Editing a nanobody against the proteic killer suppression protein

The target is the proteic killer suppression protein from Alphaproteobacteria.

Target sequence: MEISFGDARLCAVFNSFRLLCNSYGRDVAHSIIIRMGVLAAAPSLVTVPRKPPISLKAEEGTYSVTLARARRLRFQPWEKGNSASIELEKITAIEIIGVEA

Starting nanobody, numbered sequentially rather than by an antibody scheme: EVQLVESGGGVVQPGGSLRLSCAASGFTVDAALMYWYRQAAGIERELIASIHMYGYEDYADSVKGRFTISRDNSENTMYLQMNSLRAEDTGLYYCVKFSGELFIWSVRKGKVHWGQGTLVTVSS

Co-folded model of the target and the binder:
């Protein structure tokens, strides 16, 4: 999928392994690389695994996947159309919101 | 050109072991973000193991403690050591390589290269 960031600072952090480590610690930073690879390579959100370790979850128009240390990577569809009934196969671009506890 | 050739699948009894190999060409396995996926009949593909260039390994809960991902740079090959095999491990196993630019996430889409798969059958 195409990936974008909600703000430029988040973009700068995610594009530097050093800044990822400084912001989230090494374990979470390593897991971010793995998850970003899965998301970037998926043709659409329907192909993102719902089983562990990825565990894609949907929450009120946003989505998350599992990171190390019980953290989650949160993102949303880049094209904010009708929030109800959006099929995962139609979501081909996402915006990273951040890392949650 | 990137190529991935899986081997080592076969028929094994429950409790047995197999080692899958993914022979790679067109890139160096130690510098890559790579995955193992599996697919049983009638279910979606499942990510079961991953490894990235800094050596971080990640596993599905269903295989933790039984499966081990590894690499051999001298043979440019990724491995999946599967121990204590169970009937639910039956499926087609795929080697997968991420081909996008790491740390340029907002520039362009990533791609994956899939192998053809190797069949693992666990049956008595």
């Amino acid at each position: 999928m195409e990936i974008s960031f909600g703000d430029a600072r988040l973009c700068a952090v995610f594009n530097s392994f050093r800044l990822l480590c400084n912001s989230y610690g090494r374990d979470v930073a390593h897991s971010i690389i793995i998850r970003m690879g899965v998301l970037a390579a998926a043709p659409s959100l329907v192909t993102v695994p719902r089983k562990p370790p990825i565990s894609l979850k949907a929450e009120e128009g946003t989505y998350s996947v599992t990171l190390a240390r019980a953290r989650r990577l949160r993102f949303q569809p880049w094209e904010k159309g009708n929030s109800a009934s959006i099929e995962l196969e139609k979501i081909t671009a996402i915006e990273i919101i951040g890392v949650e506890a | 050109e990137v190529q991935l050739v899986e081997s080592g699948g076969g028929v094994v009894q429950p409790g047995g072991s197999l080692r899958l190999s993914c022979a790679a060409s067109g890139f160096t396995v130690d510098a890559a973000l790579m995955y193992w996926y599996r697919q049983a009949a009638g279910i979606e593909r499942e990510l079961i193991a991953s490894i990235h260039m800094y050596g971080y390994e990640d596993y599905a809960d269903s295989v933790k403690g039984r499966f081990t991902i590894s690499r051999d740079n001298s043979e440019n090959t990724m491995y999946l050591q599967m121990n204590s095999l169970r009937a639910e491990d039956t499926g087609l196993y795929y080697c997968v390589k991420f081909s996008g630019e790491l740390f340029i996430w907002s520039v362009r889409k990533g791609k994956v290269h899939w192998g053809q798969g190797t069949l693992v059958t666990v049956s008595s």

Every structure and every effect on binding here is computed, not measured.

Problem 1. Characterise the predicted effect on binding of phenylalanine in place of Ser50, in the nanobody's CDR2.

Solution. Unfavourable: predicted binding suffers. Ser50 rests against target Ile34, whereas the mutant cannot be placed on the target with confidence. The space beside Ile34 may be too tight for a ring. The starting design remains the template, the best design so far.

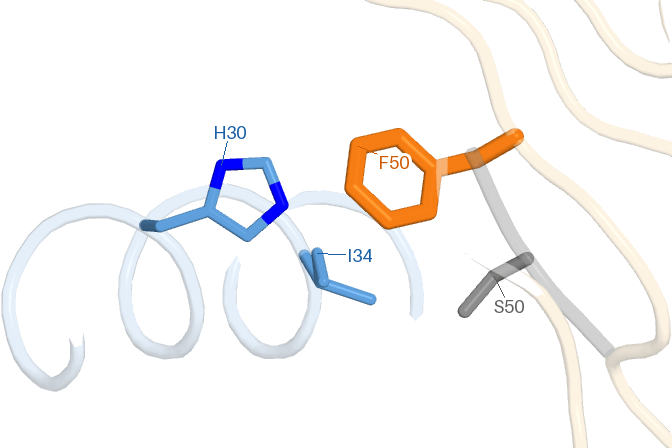
Phenylalanine in place of Ser50 near target His30 and Ile34, with the old side chain gray, the new one orange and the target's residues blue. Throughout, dashed lines are the polar contacts of just the one model drawn; some don't hold up in repeat predictions, and the text doesn't count them.

Problem 2. Threonine in place of Tyr35, in CDR1: keep or toss?

Solution. Toss; modelled binding worsens greatly. Tyr35 hydrogen-bonds to the target backbone at Ile34 and Val38 and leans on Val38. The mutant has no reliable pose. Threonine also has a hydroxyl, but is probably too short to reach the same partners.

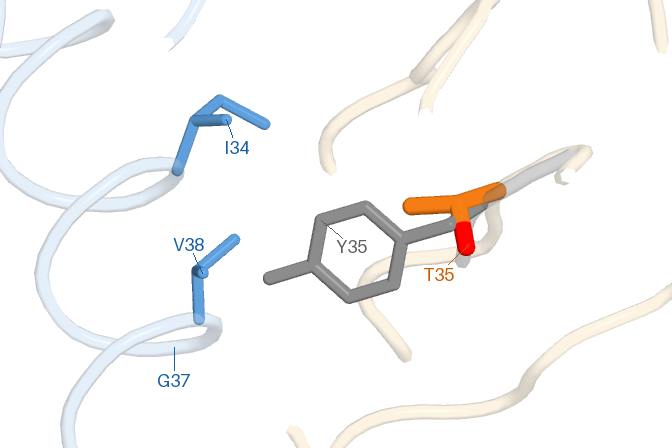
Threonine in place of Tyr35, laid onto the template's pose, with target Ile34, Gly37 and Val38.

Problem 3. Describe how the mutant with leucine in place of Phe98, in CDR3, is expected to bind compared with the template.

Solution. It is expected to bind more weakly. Phe98 covers target Gly37, Ala40 and Ala41, and with leucine the binding position becomes uncertain. Such small residues leave a shallow helical surface, which may suit a flat ring better than a branched chain.

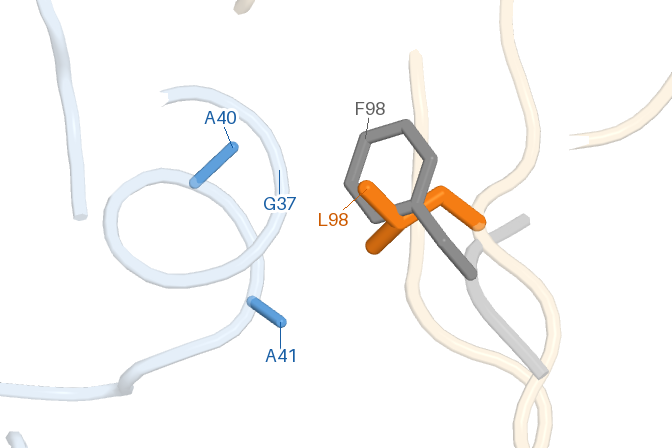
Leucine in place of Phe98, with target Gly37, Ala40 and Ala41.

Problem 4. Does aspartate in place of Phe103, in CDR3, make a stronger predicted binder than the template?

Solution. No, it is predicted to be weaker. Phe103 lies across target Asn15, Ser16, Phe17 and Ile33, while the mutant yields no trustworthy complex. A short, charged side chain is likely a poor partner for this partly oily patch.

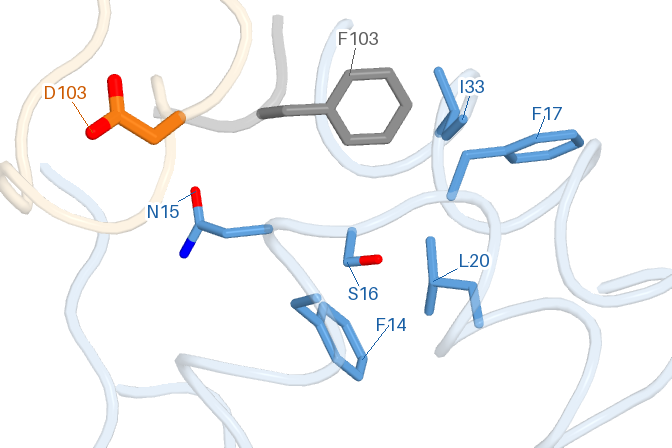
Aspartate in place of Phe103, with target Asn15, Ser16, Phe17 and Ile33.

Problem 5. Determine whether the mutant with glutamate in place of Asp58, in CDR2, retains, exceeds or falls short of the template's computed binding.

Solution. Its computed binding exceeds the template's. Glutamate preserves aspartate's salt bridge to target Arg35 and also reaches target Pro53, although nanobody Trp105 loses contact with target Ala40. The extra methylene plausibly adds packing without sacrificing the charge pair. This mutant becomes the template.

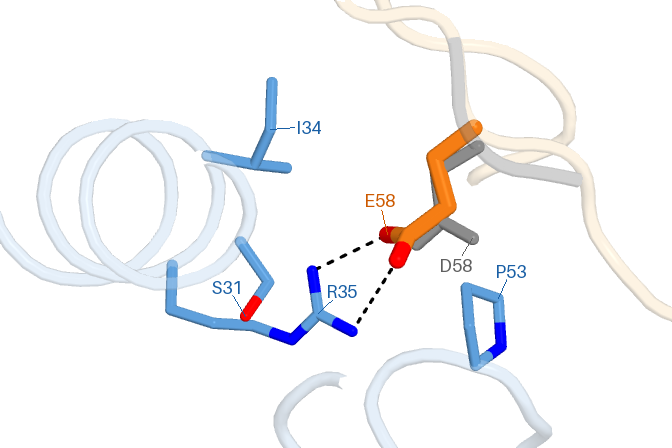
Glutamate in place of Asp58, with target Ile34, Arg35 and Pro53.

Problem 6. Characterise the predicted effect on binding of serine in place of Tyr54, in CDR2.

Solution. Very unfavourable: predicted binding suffers badly. Tyr54 presses against target Phe17 and Ile33, and the mutant finds no convincing fit. Small, polar serine presumably leaves these hydrophobic side chains uncovered.

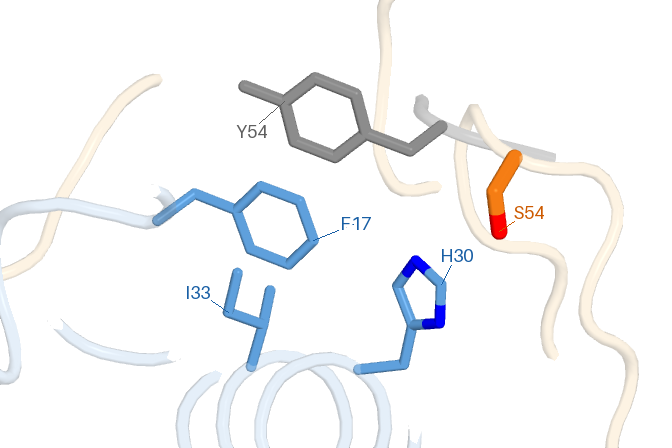
Serine in place of Tyr54, with target Phe17, His30 and Ile33.

Problem 7. Asparagine in place of Tyr56, in CDR2: keep or toss?

Solution. Toss; computed binding worsens sharply. Tyr56 spans target His30 and Ile34, one helical turn apart. The mutant's placement is unresolved, but a small amide seems unlikely to replace the ring's broad surface.

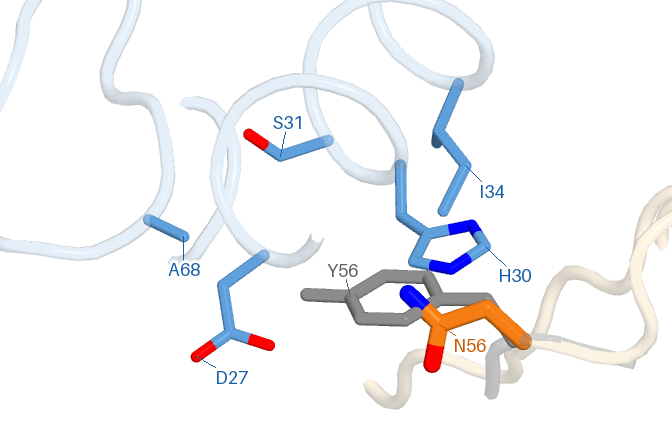
Asparagine in place of Tyr56, with target Asp27, His30 and Ile34.

Problem 8. Describe how the mutant with leucine in place of Tyr35, in CDR1, is expected to bind compared with the template.

Solution. It binds more weakly in the model. Tyrosine's hydrogen bonds to the target backbone vanish, and leucine makes no lasting contact. Nanobody Trp105 also loses its hydrogen bond to target Phe14. Nanobody Arg108 gains a backbone hydrogen bond with target Ile3, and nanobody Lys109 meets target Glu2, but these apparently do not compensate.

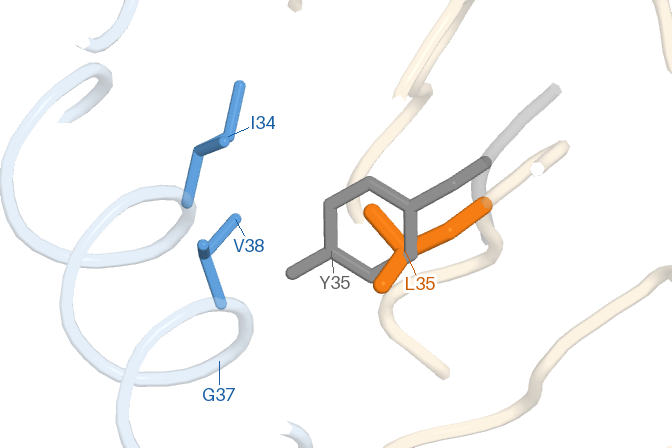
Leucine in place of Tyr35, with target Ile34, Gly37 and Val38.

Problem 9. Does proline in place of Tyr35, in CDR1, make a stronger predicted binder than the template?

Solution. No, it is predicted to be far weaker, and no dependable pose emerges. Proline cannot supply tyrosine's hydrogen bonds to target Ile34 and Val38, and may distort the nanobody's backbone. Together, threonine, leucine and proline suggest that this position needs both reach and a hydroxyl.

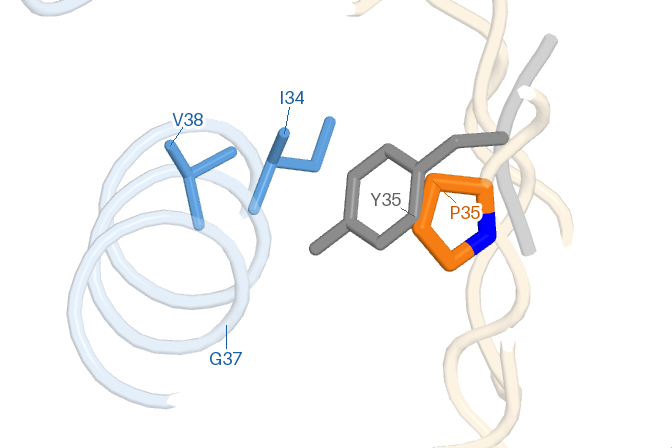
Proline in place of Tyr35, with target Ile34, Gly37 and Val38.

Problem 10. Determine whether the mutant with methionine in place of Phe103, in CDR3, retains, exceeds or falls short of the template's computed binding.

Solution. Its computed binding falls far short. Methionine touches target Asn15, Ser16, Phe17 and Ile33 just as phenylalanine does, so the contacts do not explain the loss. Since aspartate also fares poorly, the rigid ring itself may matter.

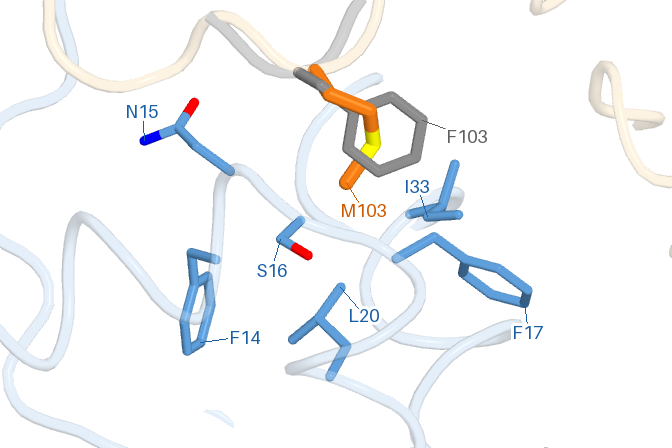
Methionine in place of Phe103, with target Asn15, Ser16, Phe17 and Ile33.

Problem 11. Characterise the predicted effect on binding of histidine in place of Trp105, in CDR3.

Solution. Unfavourable: predicted binding suffers. Trp105 nestles among target Phe5, Phe14, Met36 and Gly37, hydrogen-bonds to the Phe14 backbone, and bonds through its own backbone to target Asn15. Histidine only rests against Asn15. Nanobody Phe98 also leaves target Gly37, while nanobody Lys109 picks up target Glu2. The smaller, more polar ring probably cannot fill this hydrophobic site.

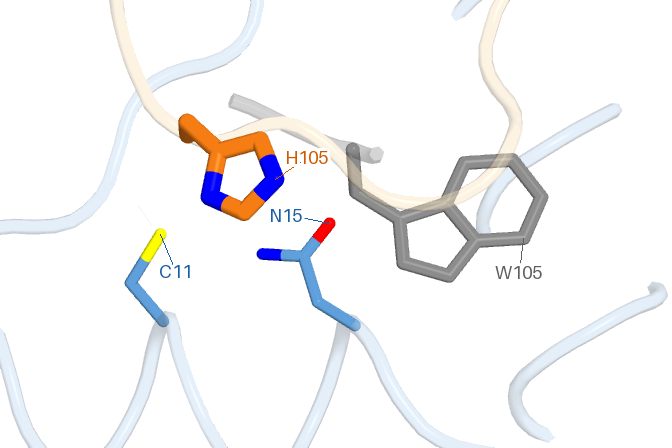
Histidine in place of Trp105, with the template laid onto the new pose near target Cys11 and Asn15.

Problem 12. Valine in place of Tyr54, in CDR2: keep or toss?

Solution. Toss; modelled binding is much worse. Tyrosine contacts target Phe17 and Ile33, while the valine mutant cannot be positioned reliably. Nonpolar valine fares much as polar serine does, which points to a need for the ring's size and shape.

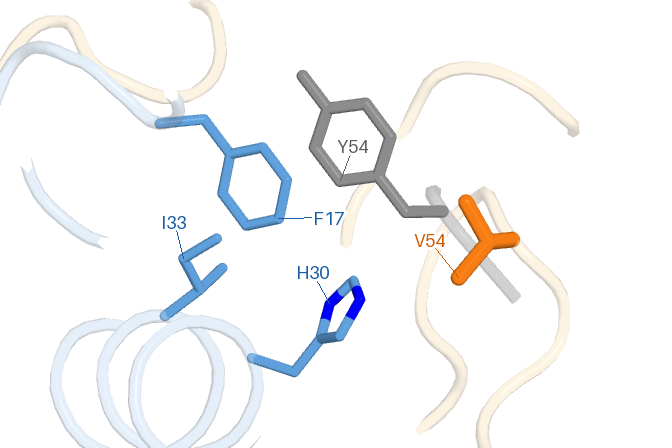
Valine in place of Tyr54, with target Phe17, His30 and Ile33.

Problem 13. Describe how the mutant with phenylalanine in place of Trp105, in CDR3, is expected to bind compared with the template.

Solution. It is expected to bind more weakly. Phenylalanine merely grazes target Phe5 and Asn15, giving up tryptophan's hold on target Phe14, Met36 and Gly37, though nanobody Ile104 gains a backbone hydrogen bond to Asn15. As with histidine, aromaticity seems insufficient without the larger indole and its well-placed NH.

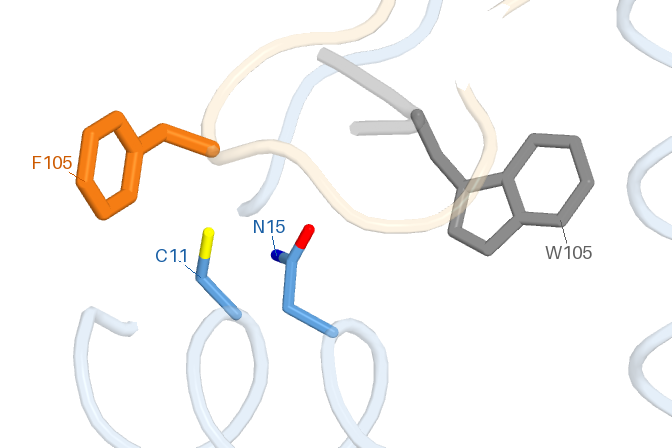
Phenylalanine in place of Trp105, with the template laid onto the new pose near target Cys11 and Asn15.

Problem 14. Does leucine in place of Met53, in CDR2, make a stronger predicted binder than the template?

Solution. No, it is predicted to be weaker. Met53 touches target Ile33, whereas leucine has no consistent partner. Both are hydrophobic, so methionine's longer, unbranched chain may be what bridges the gap.

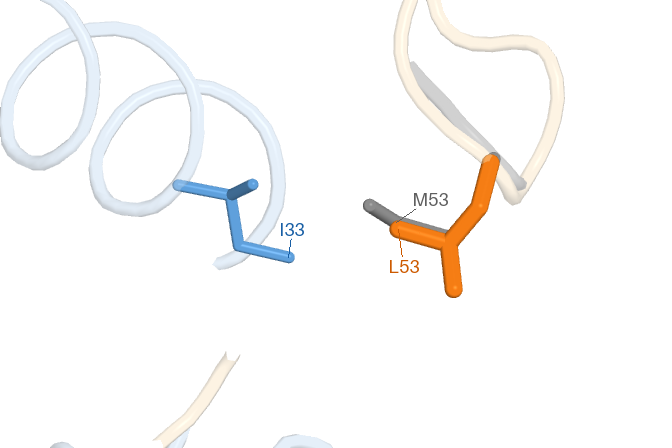
Leucine in place of Met53, with target Ile33.

Problem 15. Determine whether the mutant with serine in place of Arg108, in CDR3, retains, exceeds or falls short of the template's computed binding.

Solution. Its computed binding exceeds the template's. Arg108 lies against target Glu2, while serine only brushes target Ala40. However, nanobody Trp105 now reaches target Ile33, and nanobody Lys109 settles against target Met1 and Glu2. The benefit is probably indirect, with a small side chain letting its neighbours seat better. Ser108 joins Glu58 in the template.

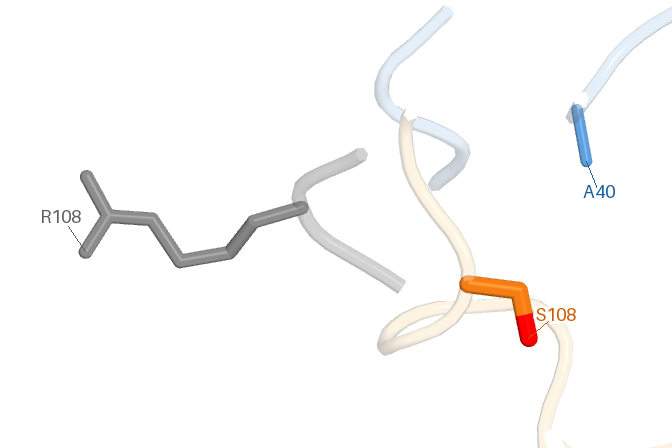
Serine in place of Arg108, with the previous template laid onto the new pose near target Ala40.

Problem 16. Characterise the predicted effect on binding of threonine in place of His52, in CDR2.

Solution. Favourable: predicted binding improves. Threonine keeps histidine's hydrogen bond to target His30 and its contact with target Ile34, but gives up packing against target His30 and Ile33. Nanobody Tyr56 gains target Asp27, and nanobody Glu58 gains target Ile34. A more compact hydrogen-bonding group may let CDR2 sit closer to the helix. Thr52 enters the template.

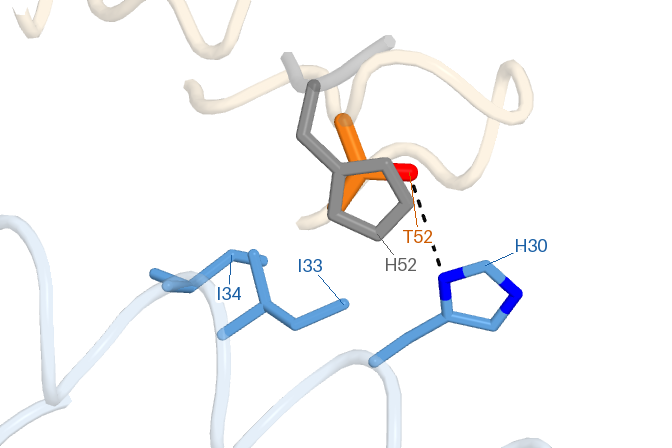
Threonine in place of His52, with target His30, Ile33 and Ile34.

Problem 17. Tyrosine in place of Ser108, in CDR3: keep or toss?

Solution. Toss; modelled binding worsens. Serine's light touch on target Ala40 goes, and tyrosine finds no stable contact. Nanobody Met53 and Trp105 lose target Ile33, and nanobody Lys109 loses target Glu2. In exchange, Trp105 meets target Gly37 and Ala40, and nanobody Phe98 meets target Ala41. Bulk here, whether arginine or tyrosine, appears to seat the loop less well.

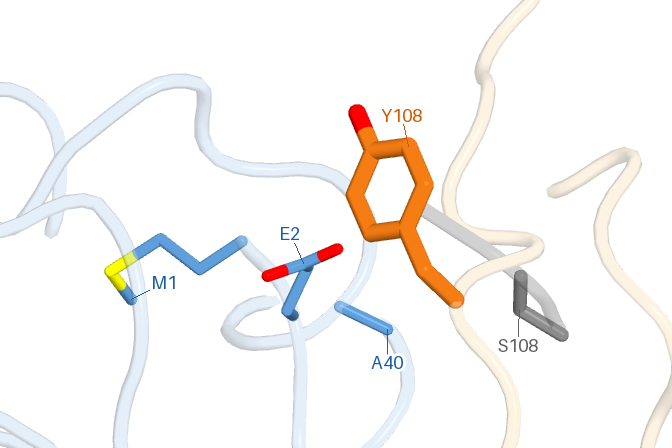
Tyrosine in place of Ser108, with the template laid onto the new pose near target Met1, Glu2 and Ala40.

Problem 18. Describe how the mutant with histidine in place of Tyr56, in CDR2, is expected to bind compared with the template.

Solution. It is expected to bind about as well. Tyr56 contacts target Asp27, His30 and Ile34, and histidine keeps only His30, so the contacts alone do not explain the tie. Given the result with asparagine, a ring against target His30 may be what matters most. The template keeps Tyr56.

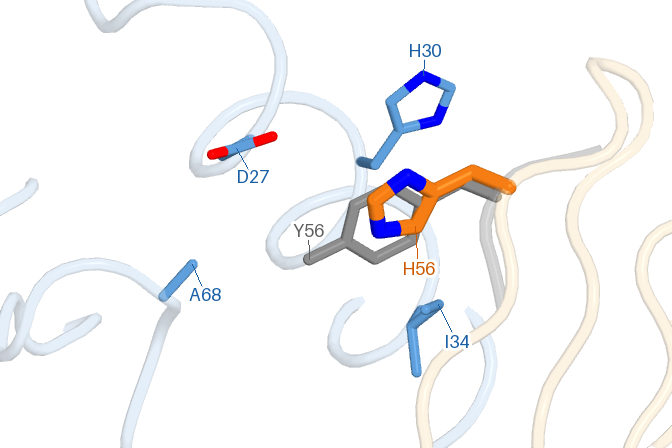
Histidine in place of Tyr56, with target Asp27, His30 and Ile34.

The best design overall carries threonine in place of His52, glutamate in place of Asp58 and serine in place of Arg108. It is predicted to bind far better than the starting nanobody, and its interface is modelled with confidence.

Final sequence: EVQLVESGGGVVQPGGSLRLSCAASGFTVDAALMYWYRQAAGIERELIASITMYGYEEYADSVKGRFTISRDNSENTMYLQMNSLRAEDTGLYYCVKFSGELFIWSVSKGKVHWGQGTLVTVSS

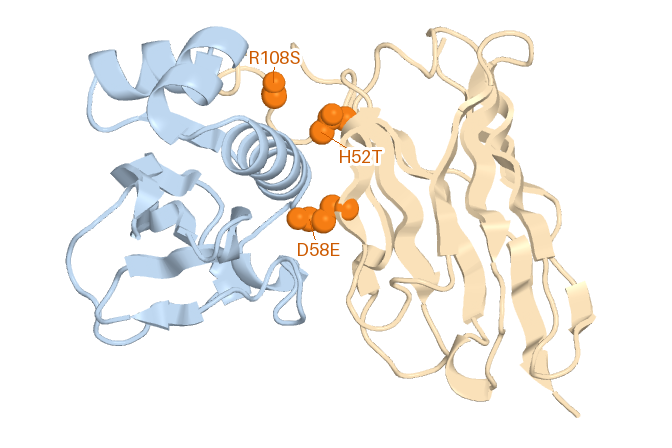
The whole final complex, with the target pale blue, the nanobody pale orange and its edited side chains Thr52, Glu58 and Ser108 as orange spheres.

The predictions favour a binder that covers the target helix from His30 to Ala41, and the neighbouring patch from Phe14 to Phe17, with aromatic side chains. On the nanobody, that means Tyr35 for hydrogen bonds to the helix backbone, Tyr54 and Phe103 against target Phe17 and Ile33, Phe98 over target Gly37, and Trp105 among target Phe5, Phe14 and Met36. Nanobody position 56 accepts either tyrosine or histidine.

Around these rings, the predictions favour small nanobody residues at 50 and 108, a compact hydrogen-bonding partner for target His30 at 52, methionine at 53, and glutamate at 58 to pair with target Arg35. They argue against adding bulk at 50 or 108, shrinking Trp105, or trading the interface rings for non-aromatic side chains, even hydrophobic ones.